# Substitutions in a nanobody against a molybdopterin synthase sulfur carrier subunit

The nanobody covers a mixed surface on the molybdopterin synthase sulfur carrier subunit from Planctomycetota: hydrophobic side chains on the strands, several nearby arginines and the C-terminal tail. All structures and changes in binding described here come from computation, not experiment.

Target sequence: MEVQVRLFAGFREGRFNRRAVEVPDGSCLGDLFEQLDLPKGRATIRMVNGRHAELDCPLAADDVVAIFPAIAGG

Starting nanobody: QVQLVESGGGLVQAGGSLRLSCAASGSGFIIDLIGWYRQAPGKQRDFLAVIDLDGDIYYADSVKGRFTISRDNAKNTAYLQMNSLKVEDTAVYYCAALVVFPRLKSYWGQGTQVTVSS

Predicted complex (target, then binder):
């Protein structure tokens, strides 16, 4: 299945800005992170279809995934 | 040092519009991401929109189609155009910036109150 992935800031380096990414059927957000070698820590904001998502969130075809750094205070 | 100052908040009737500004002061820095967030009383701070240095934009589902983020890199200023305002949009609105040069660091503004009356 394909999902639409949008990367922001330093996550683009060595990767891409926007791409349709093929993942196995039944993949979760964490599987996508592993496939793209993305960091999984609290410094990462993960959005699926405009809503916050955890790494165990199941993905569906044509989901829009946006990944950008957390903007923390101070 | 970078300081972020929000302006443009206030009282507006439902269905109305407001334009928020976020000005970054200082020199010798590069801002990659600027975002807008809001916090209603008793709730967690919610993500609204982010725009990067190249003009690429992402919106939270709750505001897509009603709010528009933009930035003017020459002025180090970001804007949030808010249309079709609802009572539920009542909150303190914050801008935040991710500076990537000279060092990776986040900054938040002081917030500006937006109150939408029916």
């Amino acid at each position: 299945m394909e999902v639409q992935v949008r990367l922001f800031a330093g996550f683009r380096e060595g990767r891409f800005n926007r791409r349709a990414v093929e993942v196995p059927d039944g993949s979760c957000l964490g599987d996508l992170f592993e496939q793209l070698d993305l960091p999984k820590g609290r410094a990462t904001i993960r959005m699926v279809n405009g809503r916050h998502a955890e790494l165990d969130c199941p993905l569906a075809a044509d989901d829009v995934v946006a990944i950008f750094p957390a903007i923390a205070g101070g | 040092q970078v300081q972020l100052v929000e302006s443009g908040g206030g009282l507006v009737q439902a269905g109305g519009s407001l334009r928020l500004s976020c000005a970054a002061s200082g020199s010798g820095f590069i801002i990659d991401l600027i975002g807008w967030y809001r916090q209603a009383p008793g709730k967690q701070r919610d993500f609204l929109a982010v725009i990067d240095l190249d003009g690429d934009i992402y919106y939270a589902d709750s505001v897509k189609g009603r709010f528009t983020i933009s930035r003017d890199n020459a002025k180090n200023t970001a804007y949030l155009q808010m249309n079709s305002l609802k009572v539920e949009d009542t909150a303190v609105y914050y801008c935040a910036a991710l500076v990537v040069f000279p060092r990776l660091k986040s900054y938040w503004g002081q917030g500006t109150q937006v109150t939408v009356s029916s």

Numbering is sequential along each chain and follows no antibody scheme. Initially, the binder's CDR1 loop lies against target F8, A9 and P69, CDR2 spans the strands and reaches target R12, and CDR3 meets the tail around target I71. Framework F47 rests on target M47 and F68, and framework D61 pairs with target R51. All substitutions are in the binder, and each mutant is compared with the parent sequence, the best design so far.

## L to F at position 33, Y to V at position 58

This mutant scores below the parent sequence. Binder L33 touches target F8, A9 and P69, while binder Y58 covers target F8, M47, G50 and A66 and hydrogen-bonds to the G50 backbone. Valine lacks tyrosine's reach and hydroxyl, a plausible cost, but no reliable pose is available to confirm it.

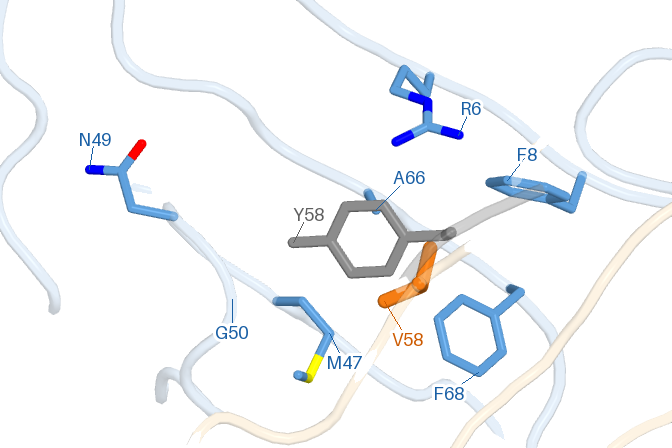
Y to V at position 58 near target F8, M47, G50 and A66, with the old side chain gray, the new one orange and target residues blue. Only one of the repeated predictions is pictured each time, with dashes for its possible hydrogen bonds; the text counts only contacts that most of the models share.

## D to W at position 52, S to N at position 106

Predicted binding weakens. In the parent sequence, CDR2 D52 forms a salt bridge with target R12, and CDR3 S106 touches target I71 and hydrogen-bonds to the backbone of target A72. Tryptophan removes the charge, but the mutant cannot be placed with confidence, and either substitution could be responsible.

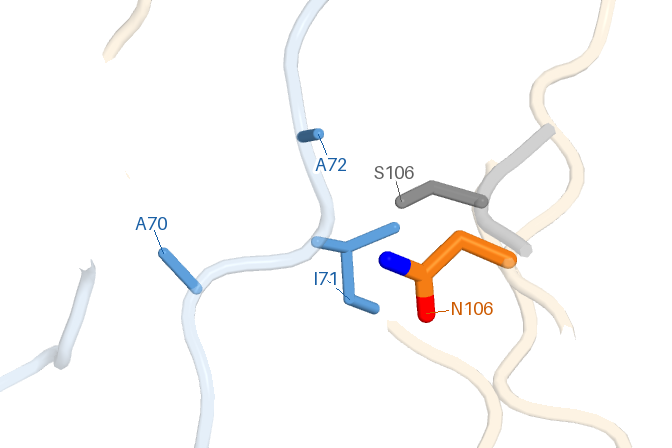
S to N at position 106, beside target A70, I71 and A72.

## L to W at position 33, A to G at position 97

By the model, this mutant is less likely to bind. Tryptophan may be too large for leucine's place against target F8, A9 and P69. Binder A97 only grazes target I71, though glycine could loosen CDR3. Both ideas are tentative because the new pose is uncertain.

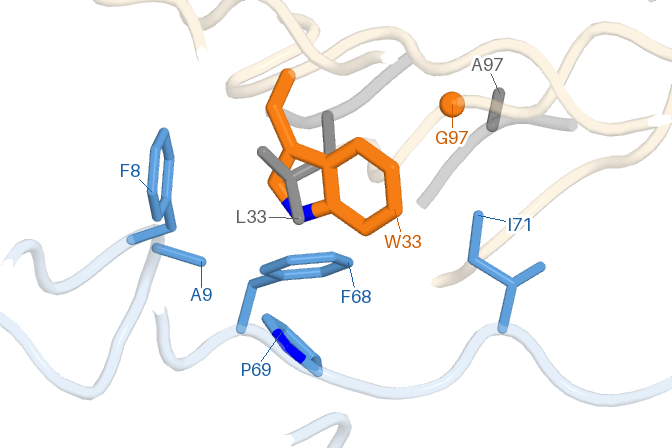
L to W at position 33 and A to G at position 97, with target F8, A9, P69 and I71.

## I to L at position 57, Y to N at position 58

The pair scores below the parent sequence and yields no dependable pose. Binder I57 hydrogen-bonds to target R6 through its backbone, which leucine could also do. The likelier cost is replacing the ring over target F8 and M47 with a small polar amide.

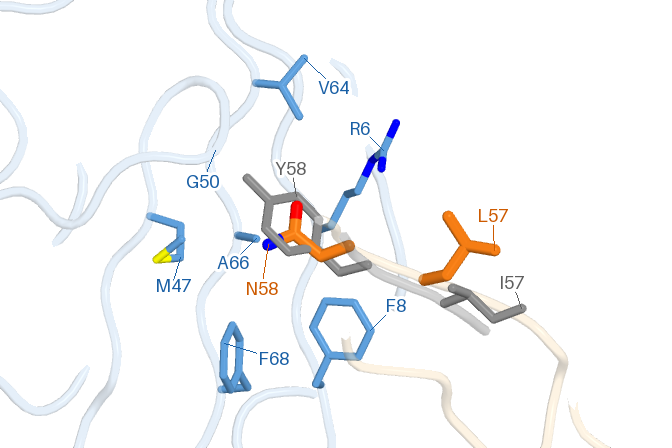
I to L at position 57 and Y to N at position 58, with target R6, F8, M47 and G50.

## Y to L at position 59, A to Y at position 96

This mutant is predicted to bind more weakly. CDR2 Y59 has only glancing contact with target G50, while CDR3 A96 sits against target I71. A tyrosine there might crowd the tail, but without a trustworthy pose the cause stays open.

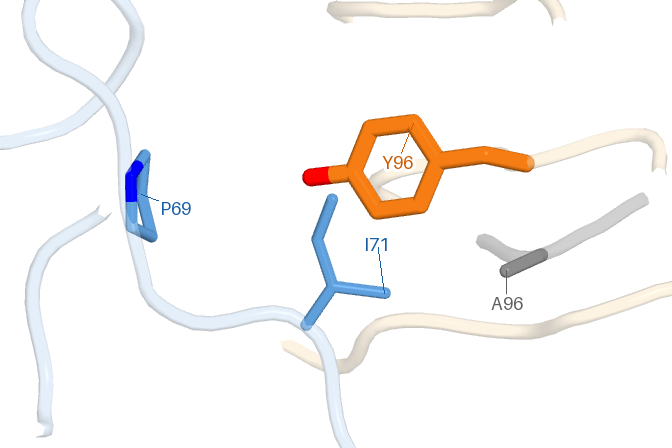
A to Y at position 96, near target P69 and I71.

## L to Y at position 98, S to G at position 106

This mutant is predicted to bind more tightly and becomes the parent sequence. In CDR3, Y98 keeps leucine's contact with target P69 and also reaches target A9. Binder G106 gives up serine's hydrogen bond to target A72 and only brushes I71. The ring's broader surface or glycine's backbone freedom may outweigh that loss, but their effects cannot be separated.

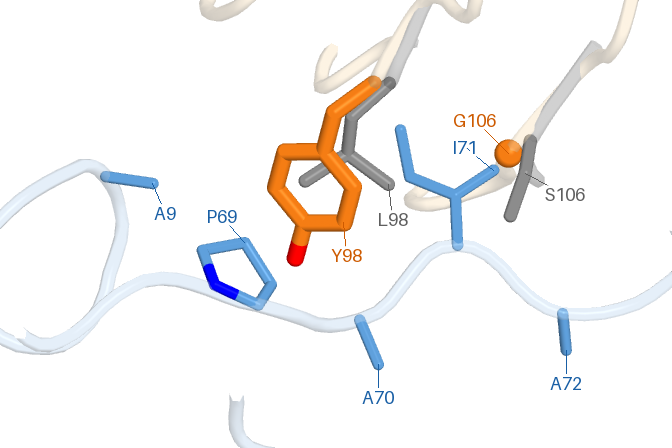
L to Y at position 98 and S to G at position 106, with target A9, P69, I71 and A72.

## D to S at position 56, A to K at position 96

The mutant scores far below the parent sequence. CDR2 D56 forms salt bridges with target R6, R12 and R18, which neutral serine cannot replace. Lysine puts a long, charged side chain where alanine skims the hydrophobic target I71. Either could be costly, and the model finds no convincing pose.

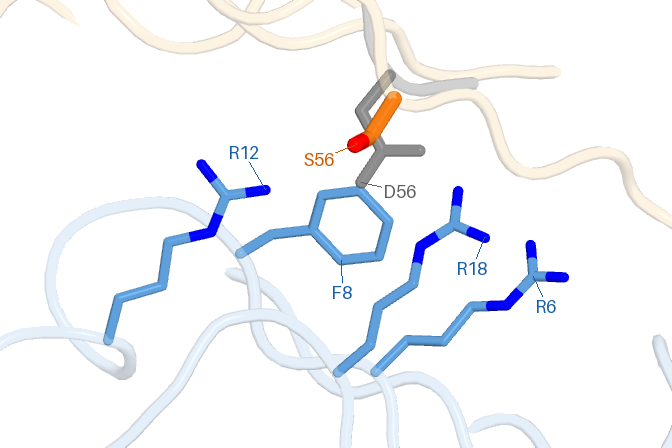
D to S at position 56, among target R6, F8, R12 and R18.

## Y to F at position 59, G to E at position 106

Binding is much less likely, by the model. Binder Y59 and G106 scarcely touch target G50 and I71, respectively, so lost contacts explain little. Glutamate may bring unwelcome bulk and charge beside the tail, although the mutant's placement is unresolved.

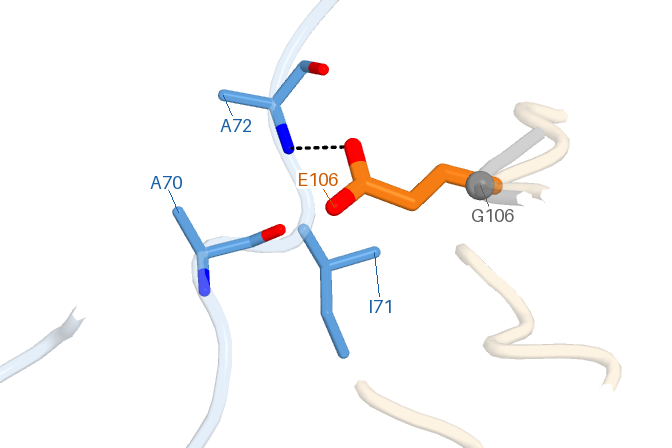
G to E at position 106, beside target A70, I71 and A72.

## L to W at position 33, G to W at position 106

Much weaker binding is predicted, with no reliable pose. Large indole rings replace the leucine against target F8, A9 and P69 and the glycine beside target I71. Crowding would fit the earlier mutants with aromatic residues at position 33, though each also carries a second substitution.

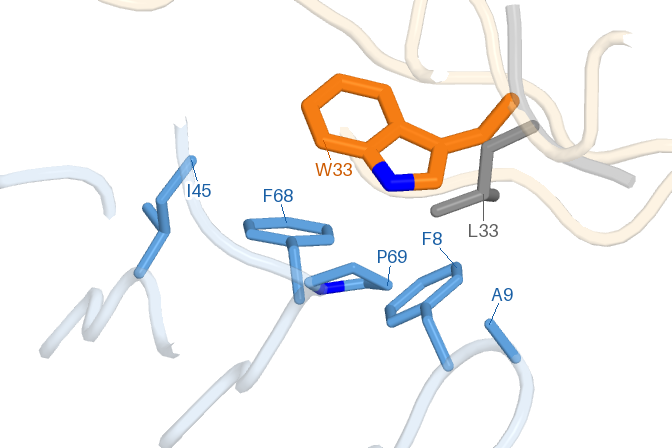
L to W at position 33, near target F8, A9, F68 and P69.

## D to W at position 32, A to F at position 96

This pair scores below the parent sequence. CDR1 W32 keeps aspartate's contact with target A9 and adds G10, and binder F96 engages target I71 more fully than alanine. Elsewhere, binder D52 meets target F8, binder D54 pairs with target R12, and binder Y98 trades target A9 for a hydrogen bond to the A70 backbone. These mostly added contacts do not explain the decline.

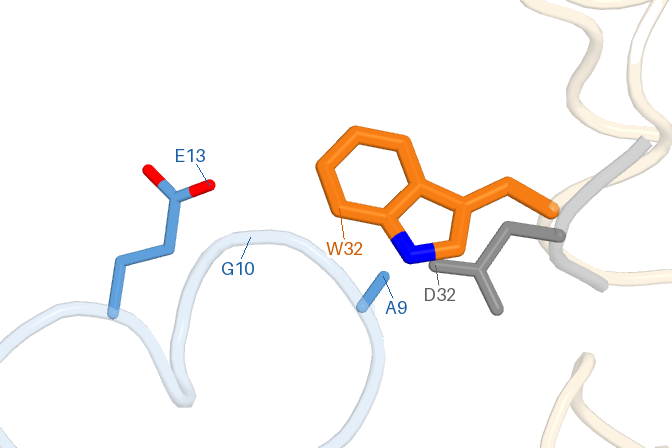
D to W at position 32, near target A9, G10 and E13.

## Y to A at position 59, G to I at position 106

The model rates this mutant less likely to bind. Position 59 still only skims target G50, while isoleucine now rests against target I71. The pose shifts, and binder D32, V50 and Y58 lose their packing against target A9, F68 and G50, respectively. Added bulk at the tail may come at the expense of fit elsewhere.

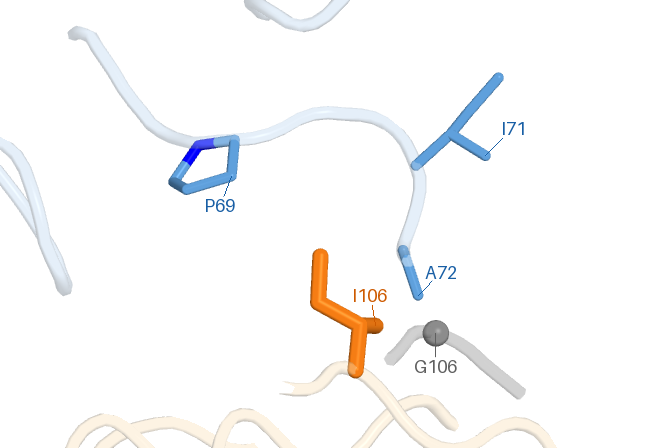
G to I at position 106, beside target P69, I71 and A72.

## D to W at position 32, A to V at position 97

Predicted binding is weaker. Valine, like alanine, hardly reaches target I71. Binder W32 again touches target A9 and G10, and binder D52 and D54 again gain target F8 and R12, respectively. Binder Y98 loses target A9 in both W32 mutants, suggesting that the rings compete for that surface.

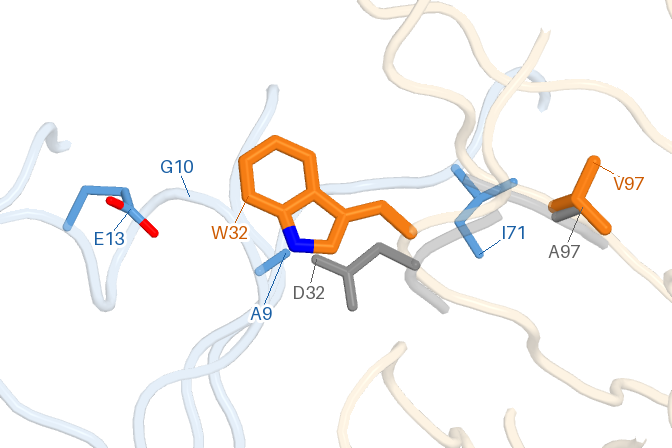
D to W at position 32 and A to V at position 97, with target A9, G10, E13 and I71.

## V to I at position 50, L to R at position 104

The mutant scores above the parent sequence, and both substitutions are carried forward. In CDR2, the longer isoleucine keeps valine's contact with target F68 and extends to F8. In CDR3, arginine forms a salt bridge with target E13, where leucine has no steady partner. Fuller hydrophobic packing, charge pairing or both may account for the gain.

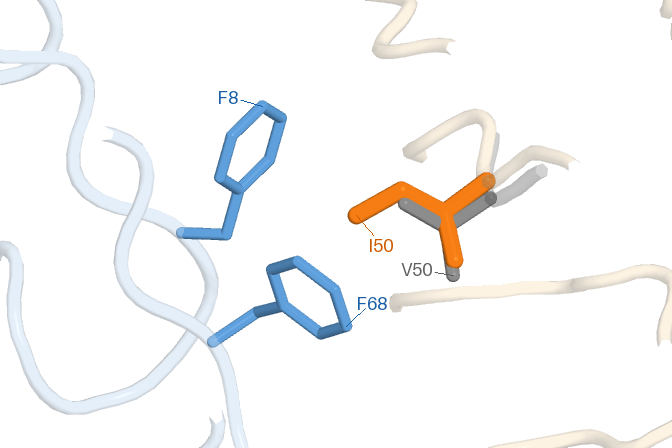
V to I at position 50, with target F8 and F68.

## Y to I at position 98, Y to I at position 107

Predicted binding is about unchanged, so the parent sequence stays. Binder I98 keeps target P69 and exchanges A9 for I71, suggesting that different hydrophobic shapes can serve here. Position 107, also in CDR3, makes only marginal contact with target I71 with either side chain.

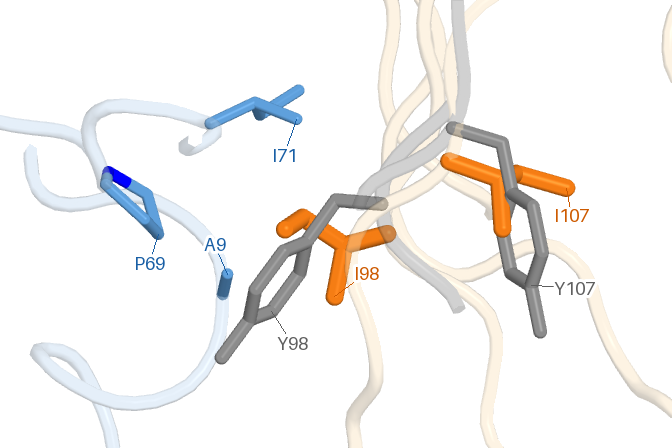
Y to I at positions 98 and 107, with target A9, P69 and I71.

## D to W at position 56, R to N at position 104

This mutant is predicted to bind far more weakly. Tryptophan lies against target R18 but forfeits aspartate's salt bridges to R6, R12 and R18, and asparagine loses the bridge to target E13. Binder I57 also loses its backbone hydrogen bond to target R6. Although binder D32 picks up target R12, the arginine cluster seems poorly served without an acid at position 56.

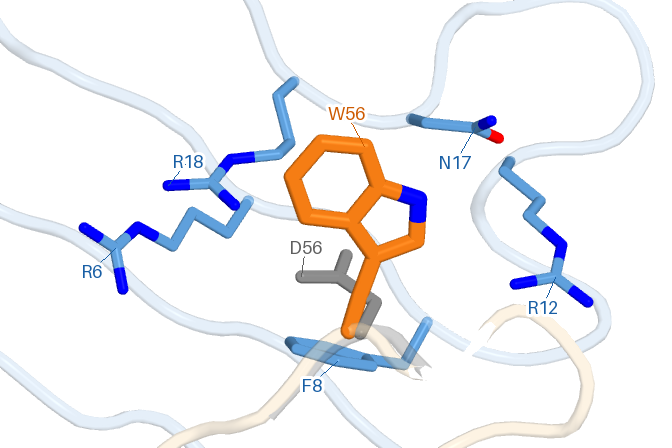
D to W at position 56, among target R6, F8, R12 and R18.

## I to T at position 57, R to L at position 104

The mutant scores about level with the parent sequence, which is retained. Threonine preserves the backbone hydrogen bond to target R6, leucine loses the salt bridge to target E13, and binder D56 no longer rests on target F8. Unless threonine compensates, the E13 bridge matters little, which points toward position 50 in the earlier gain and position 56 in the preceding loss.

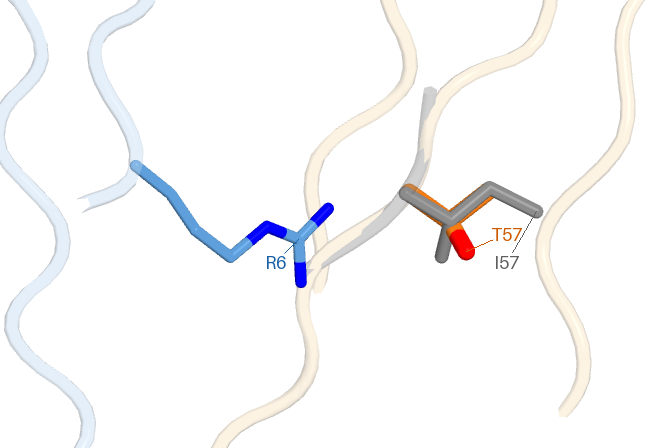
I to T at position 57, beside target R6.

## D to P at position 52, I to D at position 57

By the model, this mutant is more likely to bind, and it becomes the parent sequence. Proline gives up the salt bridge to target R12 and lies against F8, while binder D54 takes over the pairing with R12. Binder D57 keeps the backbone hydrogen bond to target R6 and adds negative charge nearby.

Binder D56 loses target F8 and R12 but gains a backbone hydrogen bond to R6, and binder Y58 exchanges packing against target G50 for F68. CDR2 appears to match the surface better, with nonpolar rings on the phenylalanines and acids by the arginines, though neither substitution can be credited alone.

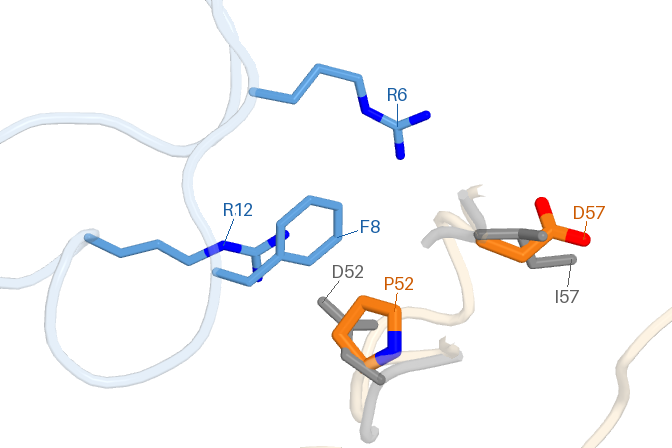
D to P at position 52 and I to D at position 57, with target R6, F8 and R12.

## I to M at position 34, F to R at position 101

The model sees little difference, and neither substitution is kept. Position 34 in CDR1 and position 101 in CDR3 lack steady target contacts both before and after, which plausibly explains the tolerance.

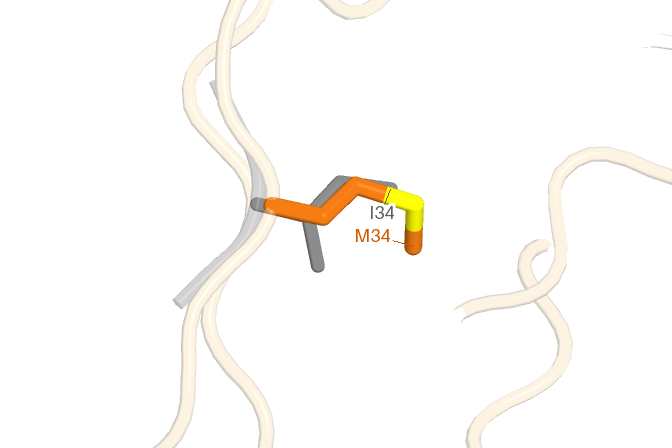
I to M at position 34, with no target residue close enough to be drawn.

## P to Y at position 52, A to K at position 97

This pair scores far below the parent sequence. Tyrosine contacts target A9 and R12 instead of F8, while lysine, like alanine, only grazes target I71. Binder D56 regains target F8 and R12 but loses its backbone hydrogen bond to R6, and binder D32 and Y58 lose target A9 and F68, respectively. Tyrosine may partly undo the CDR2 arrangement, though lysine could also contribute.

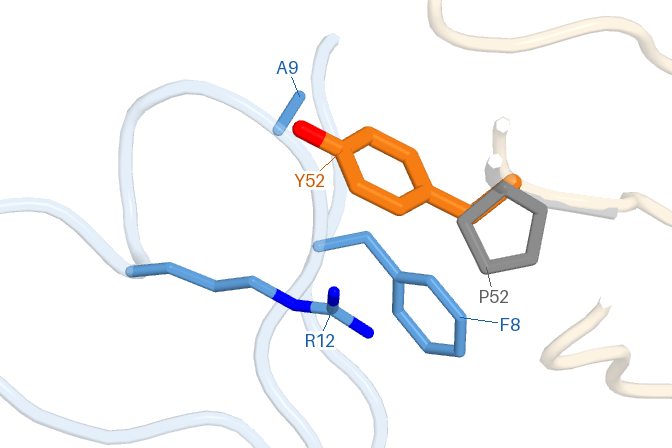
P to Y at position 52, near target F8, A9 and R12.

## The resulting design and the target's preferences

The best design is the mutant with D to P at position 52 and I to D at position 57, which also inherits I50, Y98, R104 and G106. It scores far above the starting nanobody, and its interface is predicted with confidence.

Final sequence: QVQLVESGGGLVQAGGSLRLSCAASGSGFIIDLIGWYRQAPGKQRDFLAIIPLDGDDYYADSVKGRFTISRDNAKNTAYLQMNSLKVEDTAVYYCAAYVVFPRRKGYWGQGTQVTVSS

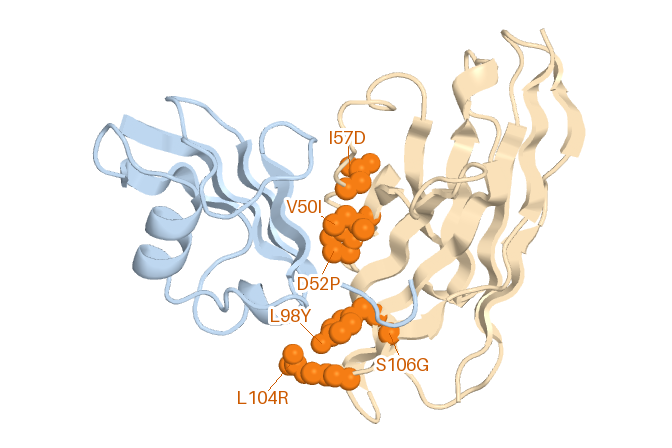
The whole final complex, with the target pale blue, the binder pale orange and side chains that differ from the start as orange spheres.

The predictions favor a binder that covers target F8, M47 and F68 with well-fitted hydrophobic side chains: aromatic F47 and Y58, aliphatic I50 and compact P52. Beside this patch they favor acids, notably binder D56 against target R6 and R18, with binder D54 and D61 meeting target R12 and R51. Position 57 bonds through its backbone and accepts varied side chains. Toward the tail, tyrosine or isoleucine at position 98 covers target P69, and binder W108 hydrogen-bonds to the backbone of target I71 and A72. The roles of binder F47, D54, D61 and W108 rest on modelled contacts alone, as none is substituted.

The predictions disfavor mutants that remove the acid at position 56 or the tyrosine at 58, or that add bulk at 32, 33, 52, 96 or 106. Because the substitutions come in pairs, these are recurring patterns rather than isolated effects. Extra contacts alone do not ensure tighter predicted binding, and a new side chain seems to help most when it fits alongside those already at the interface.